Notebook: substitutions in a nanobody against a HEPN AbiU2-like domain-containing protein

The target is the HEPN AbiU2-like domain-containing protein from Alteromonadales.

Target sequence: MNHNTMTLIGIQQIILDECLRALFYTRKYQTLDKTDFNKTCNACFTKTLIIQWCQIFGSRKEQVHWSKLQLPTGYPKFGQEIILSSNGLSAAEWKSYHNKMTTIRNKFFAHFDLDQLRGNIPCFEPALSVLLAYRQYLIDIIEHSNKQGQMVNRNFFDNDVLIEKIKEELAW

Starting nanobody, the first baseline, numbered sequentially from its first residue: QVQLVESGGGLVQAEGSLRLSCLVSGDIFRYGLMGWYRQAPGKQREFVARILSPRITLYADSVRGRFTISKDNSKKTLYLQMGSLQPEDTAVYYCRLLGEDTYWGQGTQVTVSS

In silico complex, binder last:
Amino acid sequence: MNHNTMTLIGIQQIILDECLRALFYTRKYQTLDKTDFNKTCNACFTKTLIIQWCQIFGSRKEQVHWSKLQLPTGYPKFGQEIILSSNGLSAAEWKSYHNKMTTIRNKFFAHFDLDQLRGNIPCFEPALSVLLAYRQYLIDIIEHSNKQGQMVNRNFFDNDVLIEKIKEELAW
Amino acid sequence: QVQLVESGGGLVQAEGSLRLSCLVSGDIFRYGLMGWYRQAPGKQREFVARILSPRITLYADSVRGRFTISKDNSKKTLYLQMGSLQPEDTAVYYCRLLGEDTYWGQGTQVTVSS
């Protein structure tokens, strides 16, 4: 695995972890009283979640999109087959979900508020499933590369360890 | 609410074969990544195989070419076909479902005699 690929994985790792954190933070703020402060925090975490998710899984034009990962022969390929297997959606359902996420992300760039999008925000369970599948895929290819004597960033926690750390951050 | 139940373990001679099964209760079977892990006496639990999609699988180097992971969505069952078994394959084998939560089965013993 070359240096550019390792750098891309490192950037994706940071984005995936921040996205995962934002997702769990939105779940926390969904359970709180609907004060202006709590609604504002939830809106910020929701925007962060959608923007960062789309950096990895949105448009193929994104500089750090999952499709930009170039691996040597013998490595498993991430793609739509794994995505559909991870989220339980048909190809048509996934296309519709993906379009909703990217459309909302594009509206954030046009300075629309989350209140203007109320009722159009999708359920985040498919987004979470794909995130965890890709994150596990990156862990697996890093482990394969390490067995061949190539070192990559060691701060890449297992999915369940990271989720537990995030839950501890919320002091719940 | 979600349970993973392994079966198919037992005592087998070296070079023999076994097929492990993992029955998943609940609706979660389609969601998340499934795989097999094993723990030999006195050792840490180690990765054996993971199925990323019906056609895309990962194996530990020690079992590549000898073991085959598969799943049957209609039966909600994950399989591990083990061939050319060796004494070093002796372990408790665990099914794992990787999602938001991590789900483990209780394990099934595989013992390979020389």

Every statement about binding here is inferred from computed structures; nothing has been measured.

Bearing the D101->W substitution, the binder is predicted to bind the target less strongly. D101 sits in CDR3, where in the baseline it only grazes the target's K167. The mutant gives no reliable placement on the target. A plausible reason is that tryptophan swaps a small negative side chain, suited to a nearby lysine, for a bulky neutral one. The baseline stays.

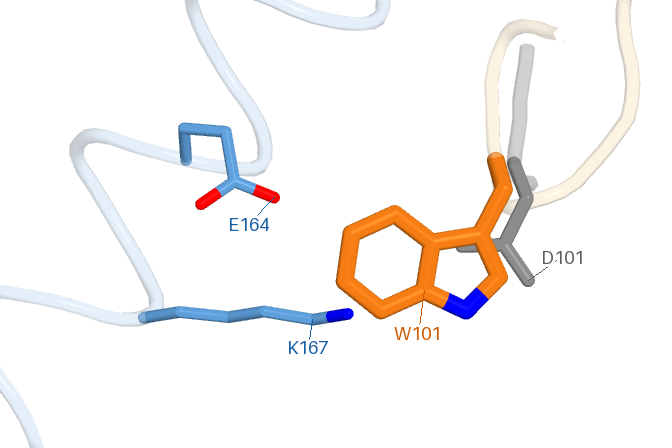
D101->W, with the old side chain in gray, the new one in orange and the target's E164 and K167 in blue. Dashes in these pictures mark polar contacts in a single prediction; only those that persist from model to model count as bonds in the text.

Of the two, the baseline and the S53->T mutant, the better predicted binder is the baseline, by a wide margin. S53, in CDR2, hydrogen-bonds to the target's E81 and lies against E81 and I82. Threonine keeps the hydroxyl and adds only a methyl group, yet the model finds no dependable pose. Perhaps there is little spare room here. The baseline is unchanged.

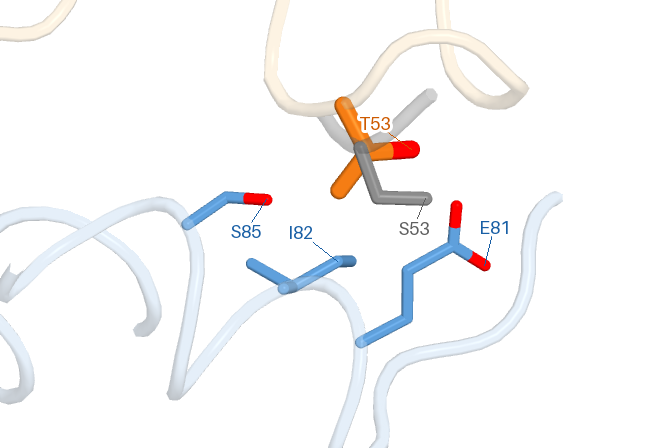
S53->T beside the target's E81, I82 and S85.

Relative to the baseline, R30->V is predicted to disfavor complex formation with the target. R30 is in CDR1 and makes only slight contact with the target's S85 and G88. With valine the binding pose becomes uncertain. Valine gives up arginine's charge and its hydrogen-bonding ability, which may matter, but such faint contacts don't really explain the loss. R30 is retained.

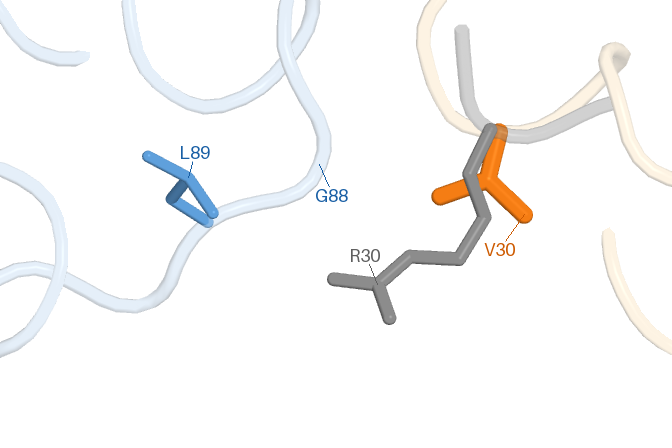
R30->V near the target's G88 and L89.

Bearing the T102->E substitution, the binder is predicted to bind the target much less strongly. T102, in CDR3, rests against the target's D160. Glutamate places a second negative charge beside that aspartate, and no trustworthy pose remains. Repulsion between the two acids probably contributes. The baseline keeps its threonine.

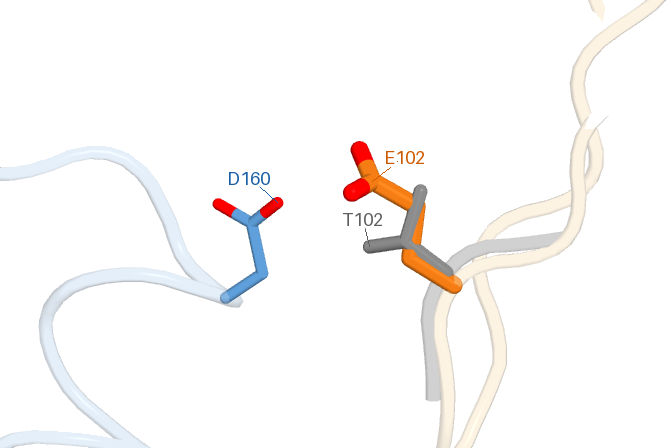
T102->E laid onto the earlier design's pose, with the target's D160.

Of the two, the baseline and the T102->P mutant, the better predicted binder is the baseline. The threonine contact with the target's D160 is the same one as before; with proline, the model again can't place the binder with confidence. No charge is added this time. Proline is rigid and lacks the hydroxyl, so either the loop's shape or the lost polarity could be responsible. T102 stays.

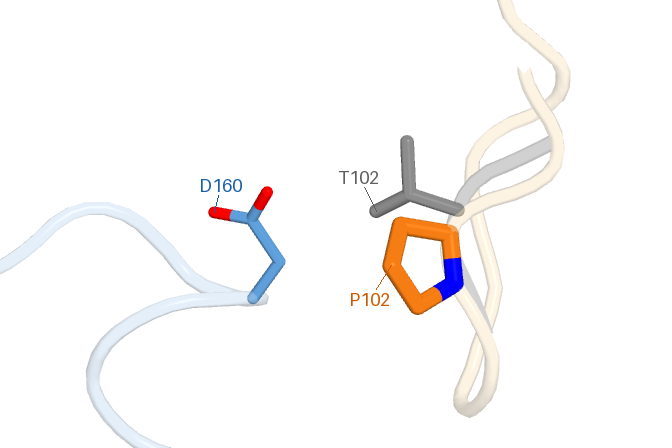
T102->P and the target's D160.

Relative to the baseline, R55->M is predicted to strongly disfavor complex formation with the target. R55, in CDR2, lightly touches the target's E81. Methionine is also long but carries no charge, so it can't offer the acid an opposite charge, and the predicted pose is lost. That may be part of the answer, though so light a contact accounts poorly for so large a drop. R55 remains.

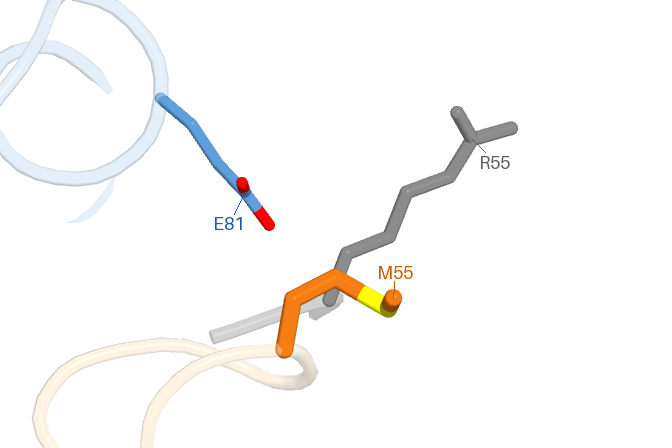
R55->M next to the target's E81.

Bearing the G99->S substitution, the binder is predicted to bind the target more strongly. G99 is in CDR3 and just brushes the target's L132; serine does the same. The changes lie nearby: L98 now also packs against the target's N159, E100 is no longer close to the like-charged E125, and Y31 gives up its contact with G88. Easing the E100–E125 repulsion may help, but serine's own contact doesn't explain the gain. S99 is carried forward in the new baseline.

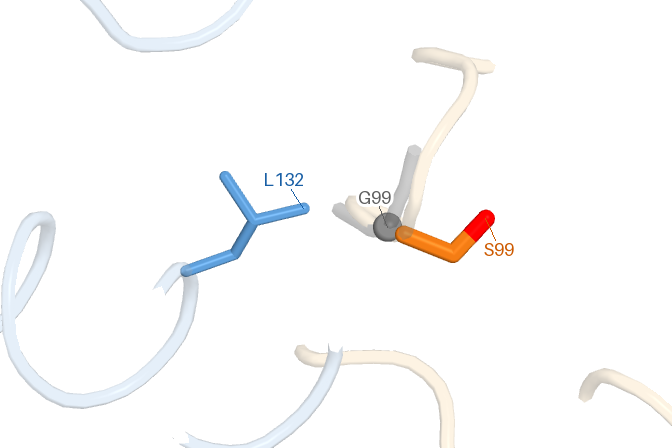
G99->S near the target's L132.

Of the two, the baseline and the S53->K mutant, the better predicted binder is the baseline, by a wide margin. Serine packs against the target's E81 and I82. Lysine could in principle attract E81, but the pose is no longer credible. The side chain is much longer than serine's, and its size may outweigh any benefit of charge, in keeping with the threonine result. S53 stays.

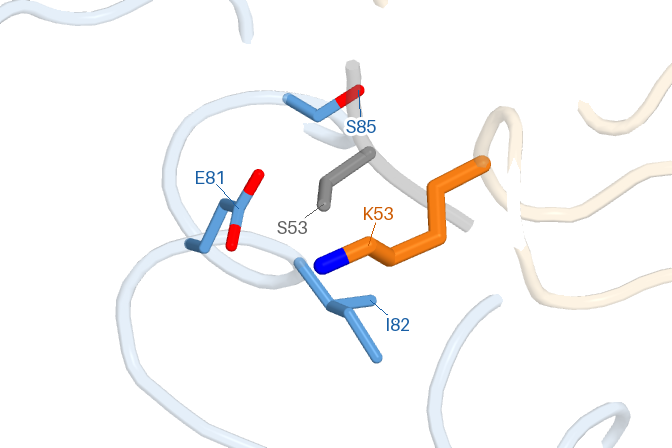
S53->K beside the target's E81, I82 and S85.

Relative to the baseline, L33->R is predicted to strongly disfavor complex formation with the target. L33, in CDR1, packs against the target's A133 and Q136. Arginine brings a long, charged side chain to a place held by a greasy one, and the model reaches no firm pose. Neither contact residue offers a negative charge to compensate, which probably makes the exchange costly. The leucine is kept.

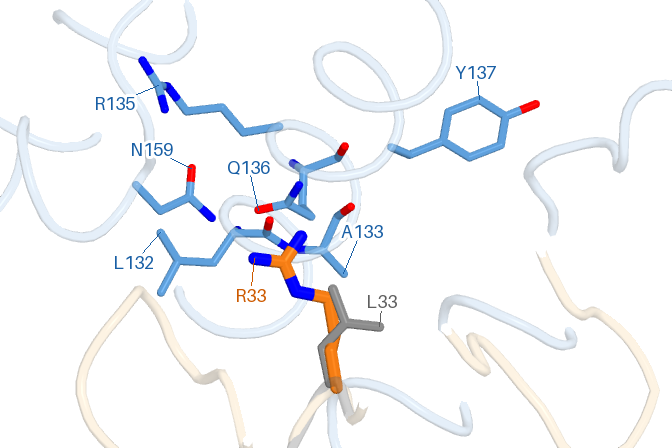
L33->R laid onto the earlier design's pose, with the target's L132, A133, R135, Q136, Y137 and N159.

Bearing the L52->K substitution, the binder is predicted to bind the target much less strongly. L52, in CDR2, makes a hydrophobic contact with the target's I82. Lysine puts a positive charge against that isoleucine, and no convincing pose survives. The likely cost is a charged group set against an oily surface. L52 stays in the baseline.

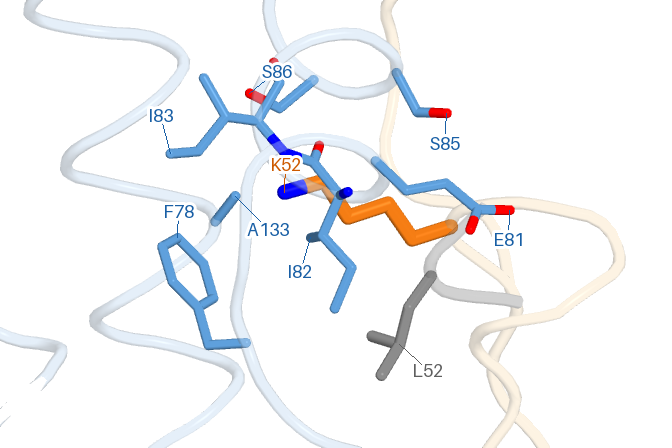
L52->K laid onto the earlier design's pose, with the target's F78, E81, I82, I83, S85, S86 and A133.

Of the two, the baseline and the S53->R mutant, the better predicted binder is the baseline, by a wide margin. As with lysine, a long positive side chain replaces the small serine that lies against the target's E81 and I82, and confidence in the pose disappears. Nearness to an acid again fails to rescue the exchange, which is consistent with a limit on size. The serine remains.

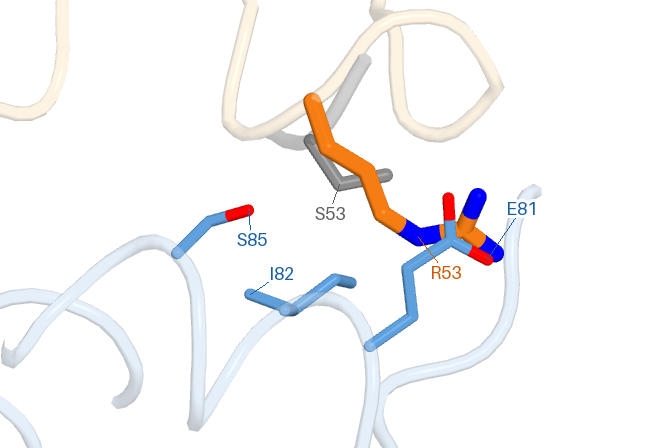
S53->R laid onto the earlier design's pose, with the target's E81, I82 and S85.

Relative to the baseline, L58->Q is predicted to favor complex formation with the target. L58, in CDR2, packs against the target's D140, and glutamine keeps that contact. Being polar, glutamine probably suits an acidic neighbor better than leucine does. Elsewhere, the backbones of R30 and the target's G88 now hydrogen-bond, the backbone of Y31 hydrogen-bonds to S129, and L33 reaches L132. Q58 joins S99 in the baseline.

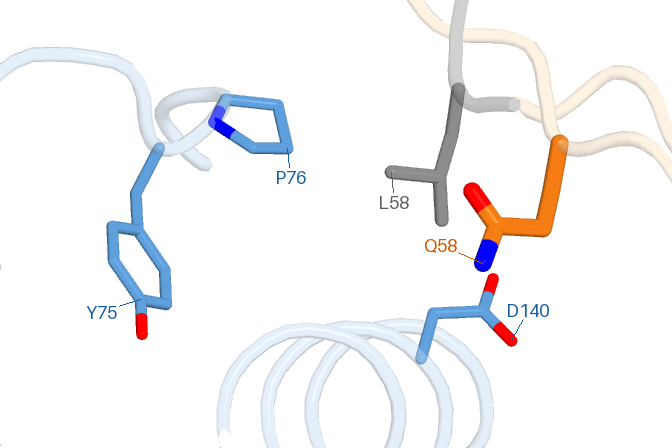
L58->Q with the target's Y75, P76 and D140.

Bearing the L52->R substitution, the binder is predicted to bind the target much less strongly. In the current baseline L52 packs against the target's I82, Q136 and Y137. Arginine, like lysine before it, sets a positive charge among these contacts, and the pose can't be trusted. The loss of a purely hydrophobic side chain is the simplest explanation. The leucine stays.

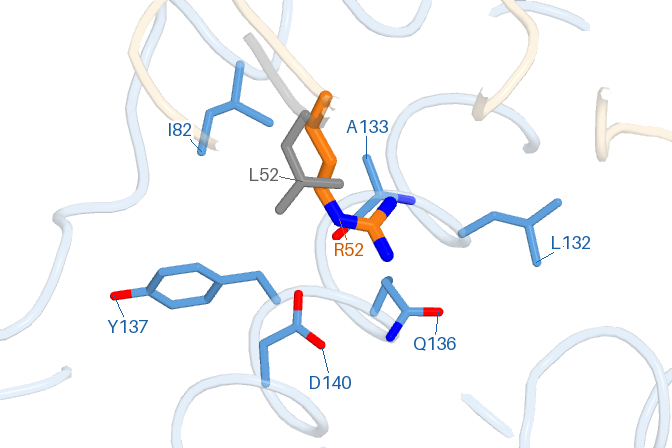
L52->R laid onto the earlier design's pose, with the target's I82, L132, A133, Q136, Y137 and D140.

Of the two, the baseline and the E100->W mutant, the better predicted binder is the mutant, by a wide margin. In CDR3, E100 packs against the target's F24 and R27 and forms a salt bridge with R27, but sits close to the like-charged E125. W100 gives up the salt bridge, packs against L23, F24, R27, E125 and L128, and hydrogen-bonds to E125; the backbone hydrogen bond to K167 persists. L98 gains L132 and I163 but loses D160, while L33 loses L132 and A133. A broad aromatic surface and the end of the repulsion probably outweigh the lost salt bridge. W100 enters the baseline.

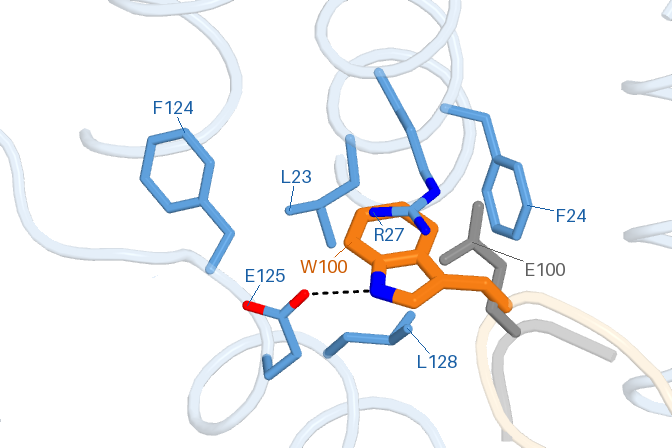
E100->W among the target's L23, F24, R27, F124, E125 and L128.

Relative to the baseline, L52->E is predicted to strongly disfavor complex formation with the target. The leucine's contacts with the target's I82, Q136 and Y137 are no longer reliably modelled. Glutamate is negative where lysine and arginine were positive, so the sign of the charge seems to matter less than having one at all beside I82. L52 is retained.

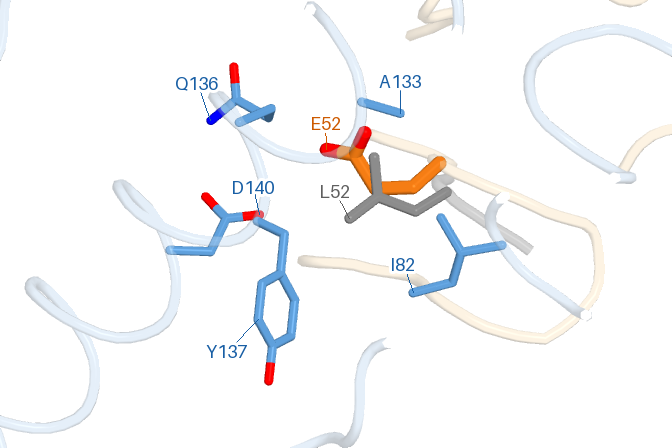
L52->E laid onto the earlier design's pose, with the target's I82, A133, Q136, Y137 and D140.

Bearing the L33->F substitution, the binder is predicted to bind the target less strongly. Here the pose holds, and phenylalanine still packs against the target's Q136. What goes missing is in CDR2: S53's hydrogen bond to E81 and P54's contact with the same residue. The larger ring may disturb its surroundings slightly, although it remains hydrophobic. L33 stays.

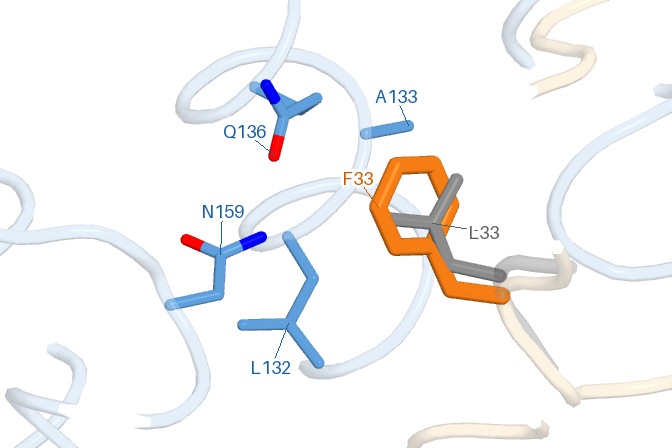
L33->F with the target's L132, A133, Q136 and N159.

Of the two, the baseline and the T102->R mutant, the better predicted binder is the baseline, by a wide margin. T102 now only skims the target's D160. Arginine's positive charge should be attracted to that acid, yet the pose falls apart. Charge alone therefore can't explain this position; arginine and glutamate are both larger than threonine, and bulk may be a shared problem. T102 remains.

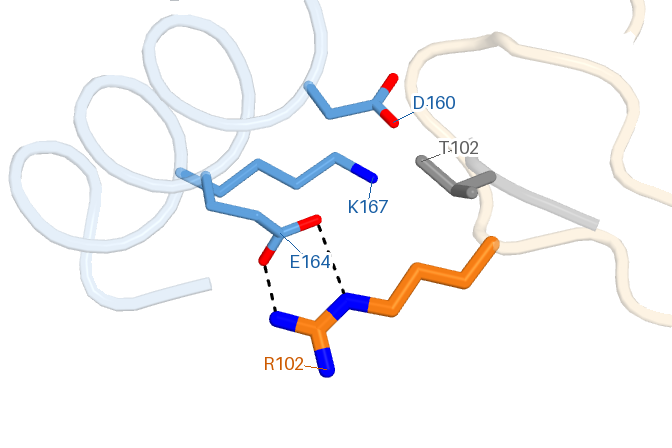
T102->R near the target's D160, E164 and K167.

Relative to the baseline, R30->K is predicted to leave complex formation with the target about unaffected. The backbone hydrogen bond between residue 30 and the target's G88 survives. Arginine's side-chain hydrogen bond to the backbone of G88 is gone, as is S53's bond to E81. Lysine preserves the positive charge, which may be why so little changes. With no predicted gain, R30 is kept.

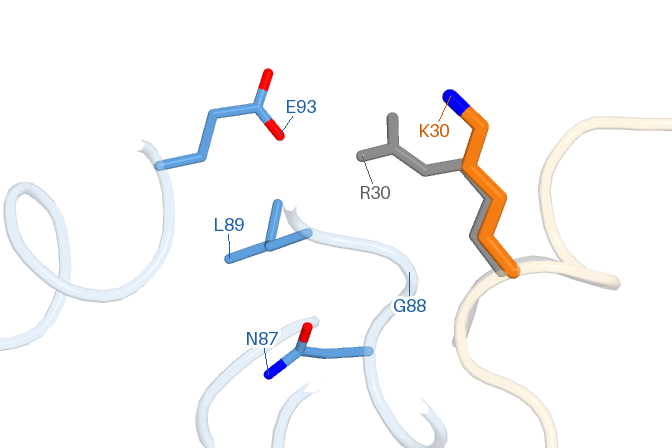
R30->K with the target's N87, G88, L89 and E93.

The final baseline carries G99->S, L58->Q and E100->W, and is predicted to bind far more strongly than the starting nanobody: QVQLVESGGGLVQAEGSLRLSCLVSGDIFRYGLMGWYRQAPGKQREFVARILSPRITQYADSVRGRFTISKDNSKKTLYLQMGSLQPEDTAVYYCRLLSWDTYWGQGTQVTVSS

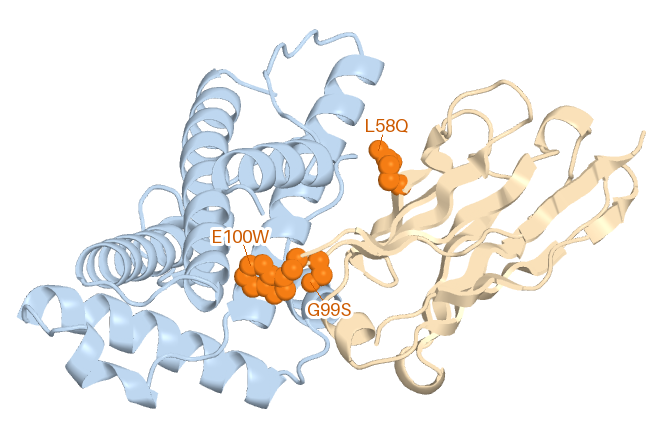
The whole final complex, with the target in pale blue, the binder in pale orange and the side chains that differ from the start as orange spheres.

What this target wants, as far as the predictions go, is a hydrophobic and aromatic core with well-placed polar contacts around it. Position 100 carries the largest predicted gain: a broad aromatic side chain suits the patch formed by L23, F24, R27, E125 and L128, whereas an acid there sits too near E125. Position 52 favors leucine against I82, Q136 and Y137, and charges of either sign are best avoided. Position 33 also favors leucine; arginine is predicted to be much worse, and phenylalanine moderately so.

Position 53 favors a small serine beside E81 and I82, since even threonine is disfavored. Position 102 favors threonine near D160 over glutamate, arginine or proline. Position 58 favors polar glutamine beside D140. Position 30 tolerates arginine or lysine but not valine, while arginine at 55 and aspartate at 101 are favored over the one uncharged replacement tried at each; in the final model they form salt bridges with E81 and K167. Serine at 99 is favored over glycine, for reasons the contacts leave open. R50 and R96 also form salt bridges, with D140 and D160, but neither was varied, so their importance is only expected.